Biochemist: The target is a C-type lectin domain-containing protein from Podarcis.

Its sequence is: MPMGRITFFHLSIWGFLIACSFLQGTEAYSCPQNWINFQRHCYSYRQTARNWNDAEADCQTFGQKSHLASILSEEEHRRIASAITAAYDIKGPIWIGLFRKKRAGKNVQWKWTDNAAFGYVHWGPGQPSNCKNNQHCVEMFGVDLMNWNDNYCNAENYYICKIPL

The starting minibinder is: MSTEDKKEIIKKIKEFKDKYGDEAEKHLLEWLKYYLKIAEKGKGGLSPEFLKYFFEDIELMKEEYEEKLKQ

Backbone model:
Amino acid sequence: MPMGRITFFHLSIWGFLIACSFLQGTEAYSCPQNWINFQRHCYSYRQTARNWNDAEADCQTFGQKSHLASILSEEEHRRIASAITAAYDIKGPIWIGLFRKKRAGKNVQWKWTDNAAFGYVHWGPGQPSNCKNNQHCVEMFGVDLMNWNDNYCNAENYYICKIPL
Amino acid sequence: MSTEDKKEIIKKIKEFKDKYGDEAEKHLLEWLKYYLKIAEKGKGGLSPEFLKYFFEDIELMKEEYEEKLKQ
């Protein structure tokens, strides 16, 4: 029966290459087109001015566990900032997912909206200022986007969303 | 912010515009406006350290616009 097993060996190189291409092209393995990728996360720079809460809500529409970006290391910070500044002329601050919860007259806690561990910071000169005890949301600023400022959450900025892969 | 600091800021903005044009000047002025707004909310006026950061931003923008000129 010399012909009965040819079907497995007649899966040509072309059939194998097509199958490999199909498996390699799934969105489960890569970020959407034009999104930034770093260490199994995707980031989208959003060019619609929103207050911090509306920006967080918009980020959450992009998928499960999608939020305003947490920035957890200098390497992540530089990757995000360089990707945005290489693609766009940045003329103003950009919302990130850092905020503080105010308790009645007591020390407050900085938190990421995605519940990542708080540690890495890169505050700009004299920041955080907590002007009038009313600056609870955090924005990146500077030509290189490498500095942070606490600002009023109702200010309107562009923003960056982060999705885990 | 001292009179000497204001003169230095104006000088650097003018030099930047003369070399890189009106759109580059507009870009730099938007960041200066933001820095002045932060200073107004904080301790009043630009501190020496804060001026240093603004001047470093000018140098970063020069690098950015120099790369644009190479094409």

Structural biologist: All the structures and binding outcomes here are computed, reflecting a model's assessment of the interface rather than any measurement.

Biochemist: The first step is F50L, in the binder's third helix. What happens?

Structural biologist: The modelled interaction gets stronger, so this becomes the baseline, the design on which further edits are made. Leucine rests against the target's P125, as phenylalanine does, and binder D57 gains a contact with target G142. The smaller side chain may let the helix settle more comfortably.

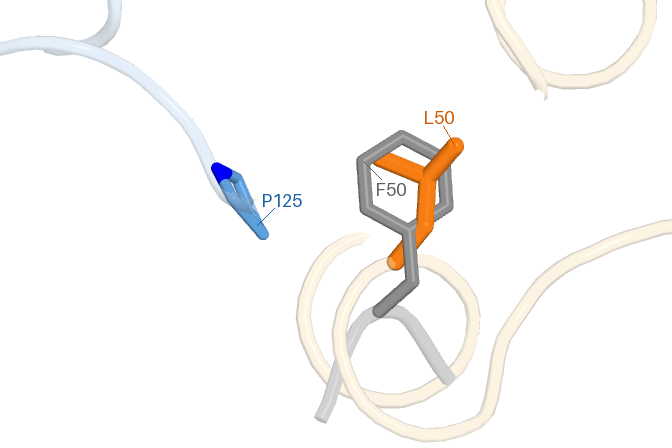
F50L beside target P125, with the old side chain in gray, the new one in orange and the target in blue. Only one of the repeated predictions is pictured each time, with dashes for its possible hydrogen bonds; only those that persist from model to model count as bonds in the text.

Biochemist: What about Y34I, in helix 2?

Structural biologist: That weakens the modelled interaction. The tyrosine lies against target P93, E139 and F141 and hydrogen-bonds to E139 and N149. The isoleucine variant cannot be placed reliably, so I can only suggest that a branched aliphatic group fits poorly where a flat ring sat.

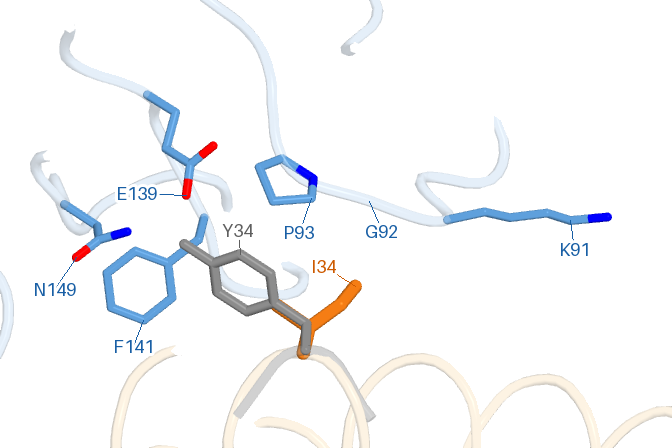
Y34I with target K91, G92, P93, E139, F141 and N149.

Biochemist: And leucine there, Y34L?

Structural biologist: The modelled interaction is much weaker, and Y34 stays. Again there is no trustworthy pose to inspect. Hydrophobicity alone seems insufficient beside target P93 and F141, perhaps because leucine's forked end is also the wrong shape.

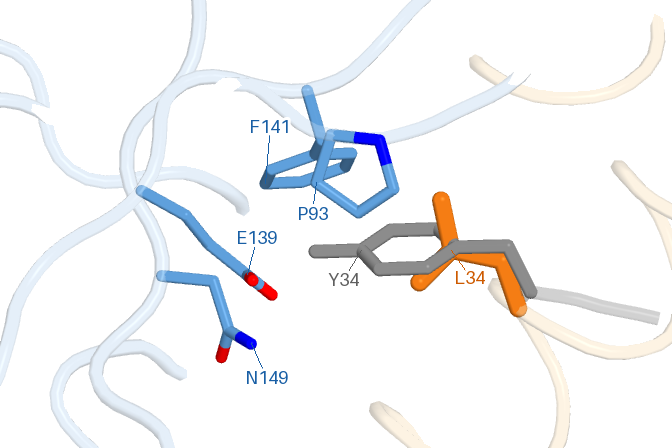
Y34L with target P93, E139, F141 and N149.

Biochemist: How does M61L, in helix 3, fare?

Structural biologist: It makes the modelled interaction much stronger and joins F50L in the baseline. Both side chains touch target V143, so the contacts alone don't explain the gain. Leucine is less flexible than methionine and may offer the valine a better-shaped hydrophobic surface.

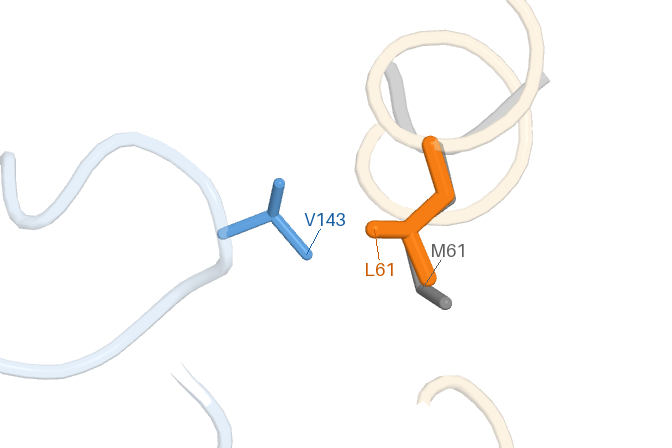
M61L beside target V143.

Biochemist: One turn back along that helix, what does D57N do?

Structural biologist: The predicted interaction becomes far weaker. Aspartate touches target G142 and V143 and hydrogen-bonds to the V143 backbone, though it sits near the negative D144. Asparagine keeps the bond and removes that repulsion, and binder Y53 gains contacts. However, position 57 loses G142, and binder H27 no longer nestles against target I90. These mixed changes don't readily explain so large a drop.

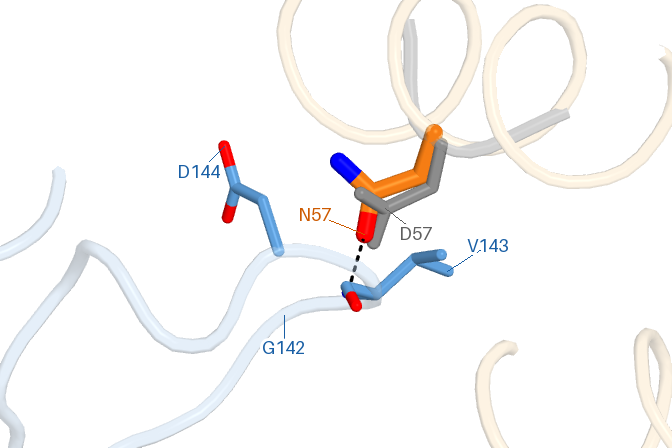
D57N with target G142, V143 and D144.

Biochemist: What comes of W31H, in helix 2?

Structural biologist: A much weaker modelled interaction. Tryptophan spreads across target I90, K91, G92, F141, G142 and V143 and hydrogen-bonds to the I90 backbone. The histidine variant has no dependable pose, but its smaller, more polar ring probably cannot span those two stretches of the target.

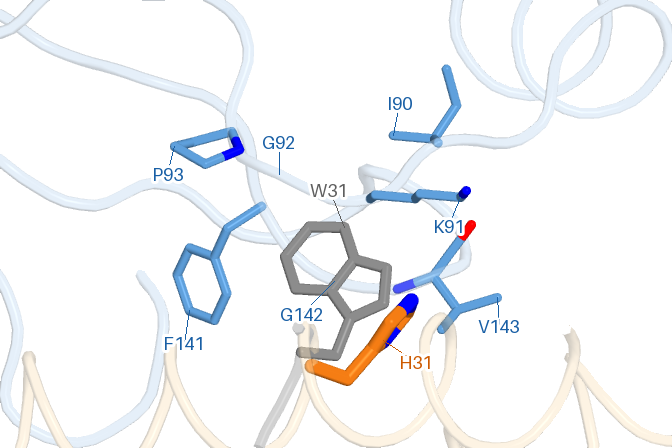
W31H laid onto the baseline's pose, with target I90 to P93 and F141 to V143.

Biochemist: And K41Y, in the loop after helix 2?

Structural biologist: The modelled interaction gets weaker. In the baseline, lysine hydrogen-bonds to target Q127, S129, N149 and the D150 backbone, and forms a salt bridge with D150. Tyrosine finds no lasting partner, and a salt bridge between binder E23 and target K91 also disappears. A flexible, positive side chain seems to suit this polar patch better.

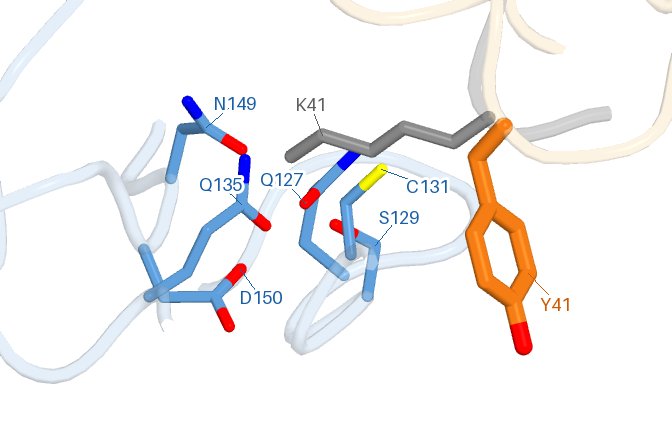
K41Y with target Q127, S129, C131, Q135, N149 and D150.

Biochemist: The next step pairs Y53L with K68H, both in helix 3. What is the result?

Structural biologist: Together they weaken the modelled interaction greatly. Binder Y53 normally leans on target P125 and N147, while binder K68 pairs with the charge of target D89. The variant's placement is uncertain. Losing the ring, the positive charge or both could be responsible.

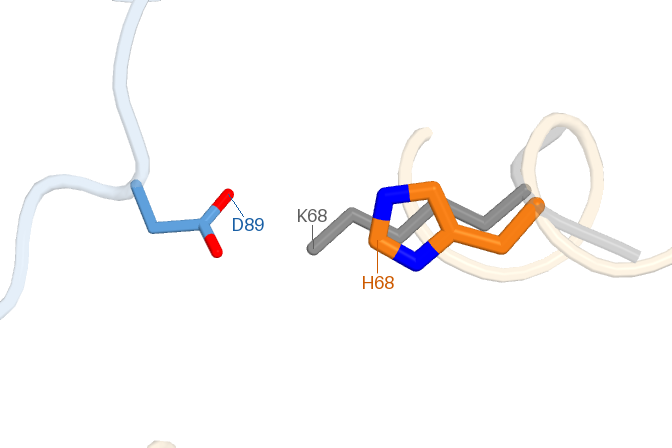
K68H laid onto the baseline's pose, beside target D89.

Biochemist: Back in the loop, what about K41T?

Structural biologist: The modelled interaction comes out weaker. Like tyrosine, threonine keeps none of lysine's bonds around target S129 and D150, and binder E23 again loses target K91. Since both a large and a small hydroxyl-bearing residue fall short, charge combined with reach may be what counts.

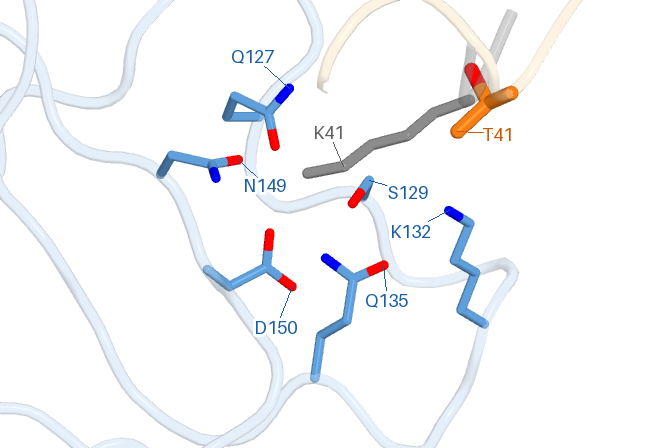
K41T with target Q127, S129, K132, Q135, N149 and D150.

Biochemist: How does D57W compare with the baseline?

Structural biologist: Its predicted interaction is far weaker, and its pose is unreliable. Aspartate sits close against the target backbone at G142 and V143, where there may be too little room for tryptophan. Size cannot be the whole story, because the similarly sized asparagine also fares badly.

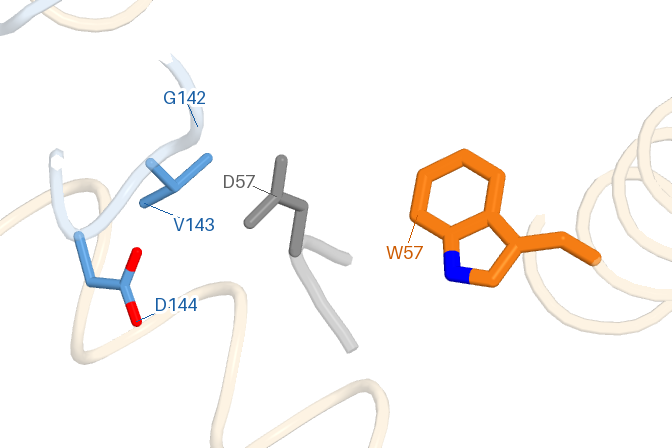
D57W laid onto the baseline's pose, with target G142, V143 and D144.

Biochemist: And E49S, near the start of helix 3?

Structural biologist: The modelled interaction weakens sharply. Serine still touches target P125, as glutamate does, and the only contact lost is the distant salt bridge from binder E23 to target K91. The local contacts don't explain it. Serine is shorter and less inclined to form a helix, and either could matter.

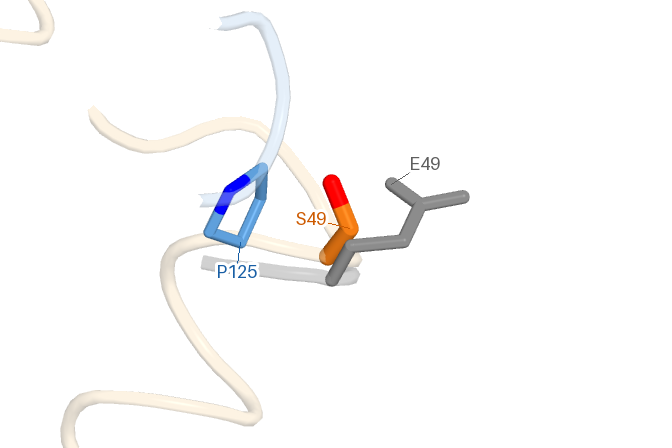
E49S beside target P125.

Biochemist: What happens with L50F and L60Y together, in the same helix?

Structural biologist: The pair gives a much weaker modelled interaction. The restored phenylalanine only grazes target P125 and Q127. Tyrosine at 60 keeps leucine's contacts with target V143 and D144 and adds a hydrogen bond to T85. Binder Y53 gains contacts too, but binder I38 loses target F141 and binder D57 loses target G142. The two larger rings may shift the binder's seating, though their effects can't be separated here.

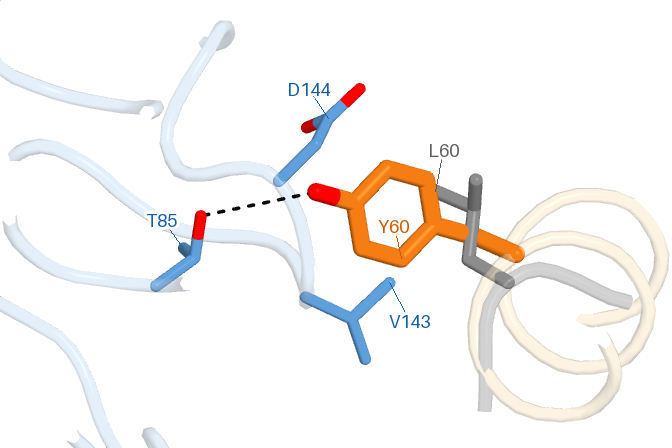
L60Y with target T85, V143 and D144.

Biochemist: What about H27W with W31L, in helix 2?

Structural biologist: The modelled interaction is far weaker, with no clear binding arrangement. In the baseline, H27 lies along target D89, I90 and K91, and both it and W31 hydrogen-bond to the I90 backbone. Leucine's side chain cannot make that bond. A tryptophan one turn earlier apparently doesn't compensate, and might do harm itself.

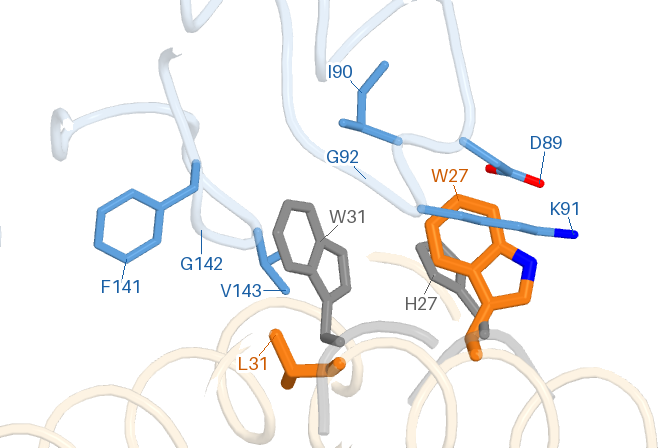
H27W and W31L laid onto the baseline's pose, with target D89 to G92 and F141 to V143.

Biochemist: And W31Y on its own?

Structural biologist: It leaves the predicted interaction much weaker, and this variant can't be positioned with confidence either. An aromatic ring is apparently not enough. Tryptophan's fused rings and NH are probably what let it cover target F141 to V143 while bonding to the I90 backbone.

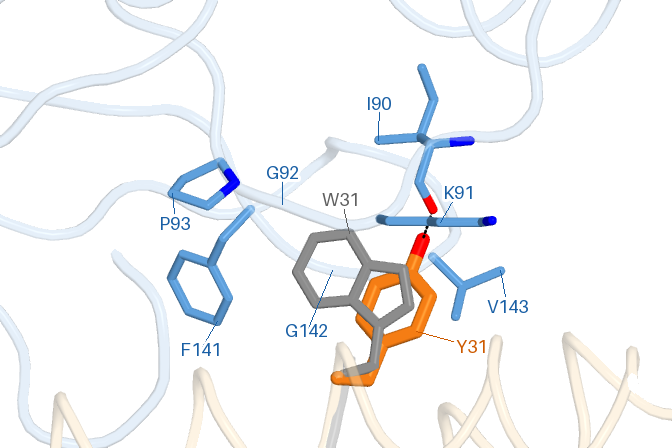
W31Y with target I90 to P93 and F141 to V143.

Biochemist: What does L61V do in helix 3?

Structural biologist: It greatly weakens the modelled interaction. Valine still meets target V143, but binder H27 loses its packing against target I90, and binder D57 is no longer close to target D144. That suggests a shifted fit. Valine has less reach than leucine, and its branching next to the backbone suits helices less well.

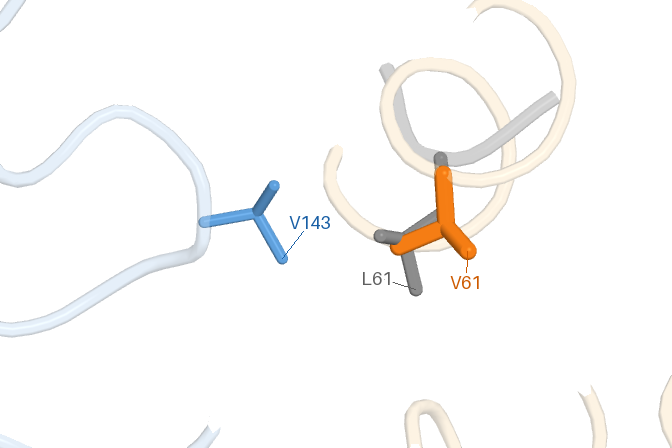
L61V beside target V143.

Biochemist: Next come E56K and E64K together, also in helix 3. How do they do?

Structural biologist: The modelled interaction strengthens, and both edits enter the baseline. E56 has no stable target partner, whereas K56 forms a salt bridge with target D144. E64 sits near the like charge of target D89, whereas K64 lies against it, forms a salt bridge and hydrogen-bonds to the backbone of target T85. Better charge matching is the likely reason, though neither edit can be credited alone.

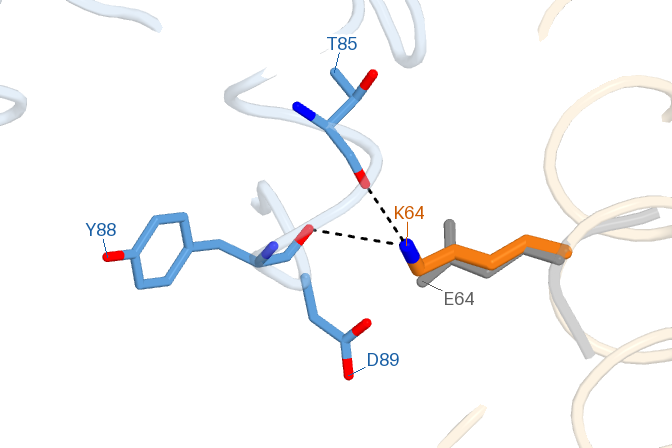
E64K with target T85, Y88 and D89.

Biochemist: On that baseline, what about E49Q?

Structural biologist: The modelled interaction is essentially unchanged, so E49 stays. Glutamine touches target P125 just as glutamate does. Set beside serine's result on the previous baseline, this suggests that length or helix preference matters more here than charge.

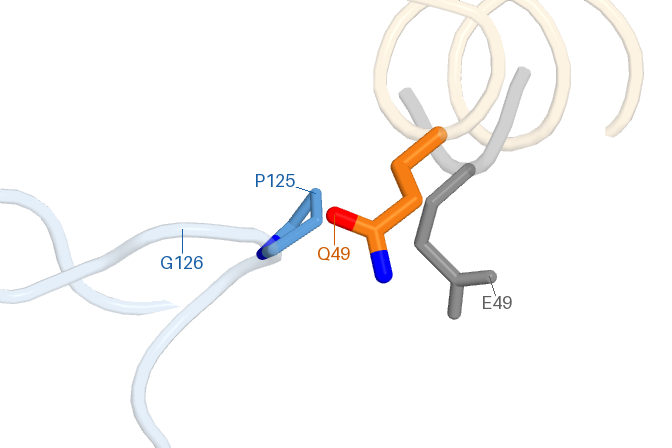
E49Q with target P125 and G126.

Biochemist: And Y34A, in helix 2?

Structural biologist: The predicted interaction holds about level, and the baseline keeps tyrosine. Alanine retains target P93 but gives up E139, F141 and N149. Meanwhile binder W31 picks up target P93 and binder L50 picks up target F141, while binder K64 loses its packing on target D89. Tyrosine's hydrogen bonds therefore look dispensable, at least on this baseline. Neighbours may close in around a small residue in a way that isoleucine and leucine obstruct.

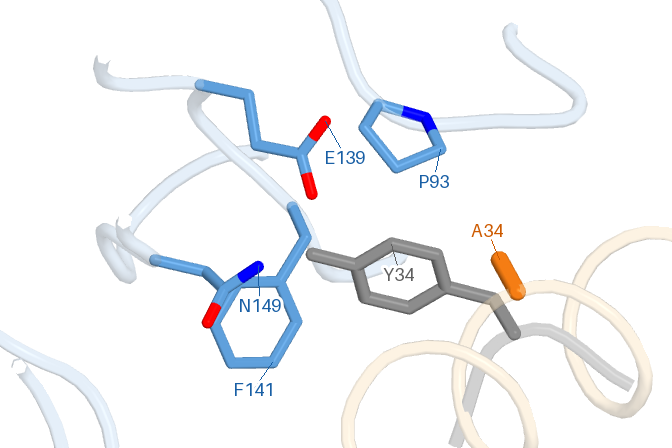
Y34A with target P93, E139, F141 and N149.

Biochemist: Which design ranks highest overall?

Structural biologist: The one carrying F50L, E56K, M61L and E64K. Its modelled interaction is much stronger than the starting design's, and its interface is predicted with confidence.

Its sequence is: MSTEDKKEIIKKIKEFKDKYGDEAEKHLLEWLKYYLKIAEKGKGGLSPELLKYFFKDIELLKEKYEEKLKQ

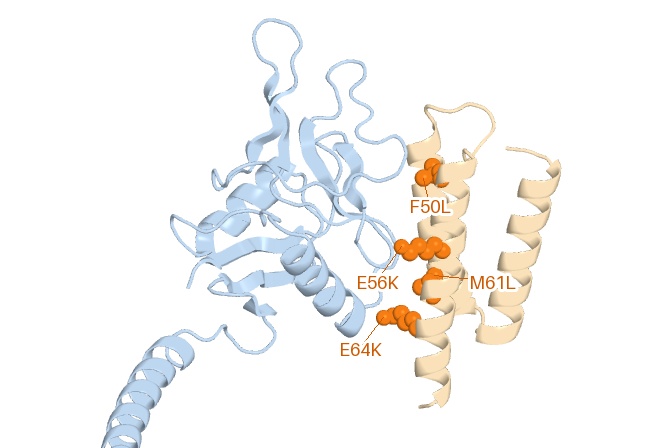
The final complex, with the target in pale blue, the binder in pale orange and the side chains that differ from the start as orange spheres.

Biochemist: So what does this target want from a binder?

Structural biologist: The predictions favor tryptophan at binder position 31, bridging the target's I90 to G92 and F141 to V143 stretches, with binder H27 alongside. On helix 3, they favor aspartate at 57 against the backbone of target V143, leucine at 61 against that same valine, and leucine at 50 on target P125. Lysines at 56 and 64 are favored as a pair, facing target D144 and D89. Binder Y53, L60 and K68 also line the interface, but like H27 they change only in paired edits, so their individual worth is uncertain.

Binder position 49 accepts glutamate or glutamine, and 34 accepts tyrosine or alanine. Lysine is preferred to tyrosine or threonine at 41, although its contacts vary and are absent from the final interface. The predictions argue against smaller rings at 31, isoleucine or leucine at 34, serine at 49, asparagine or tryptophan at 57, and valine at 61.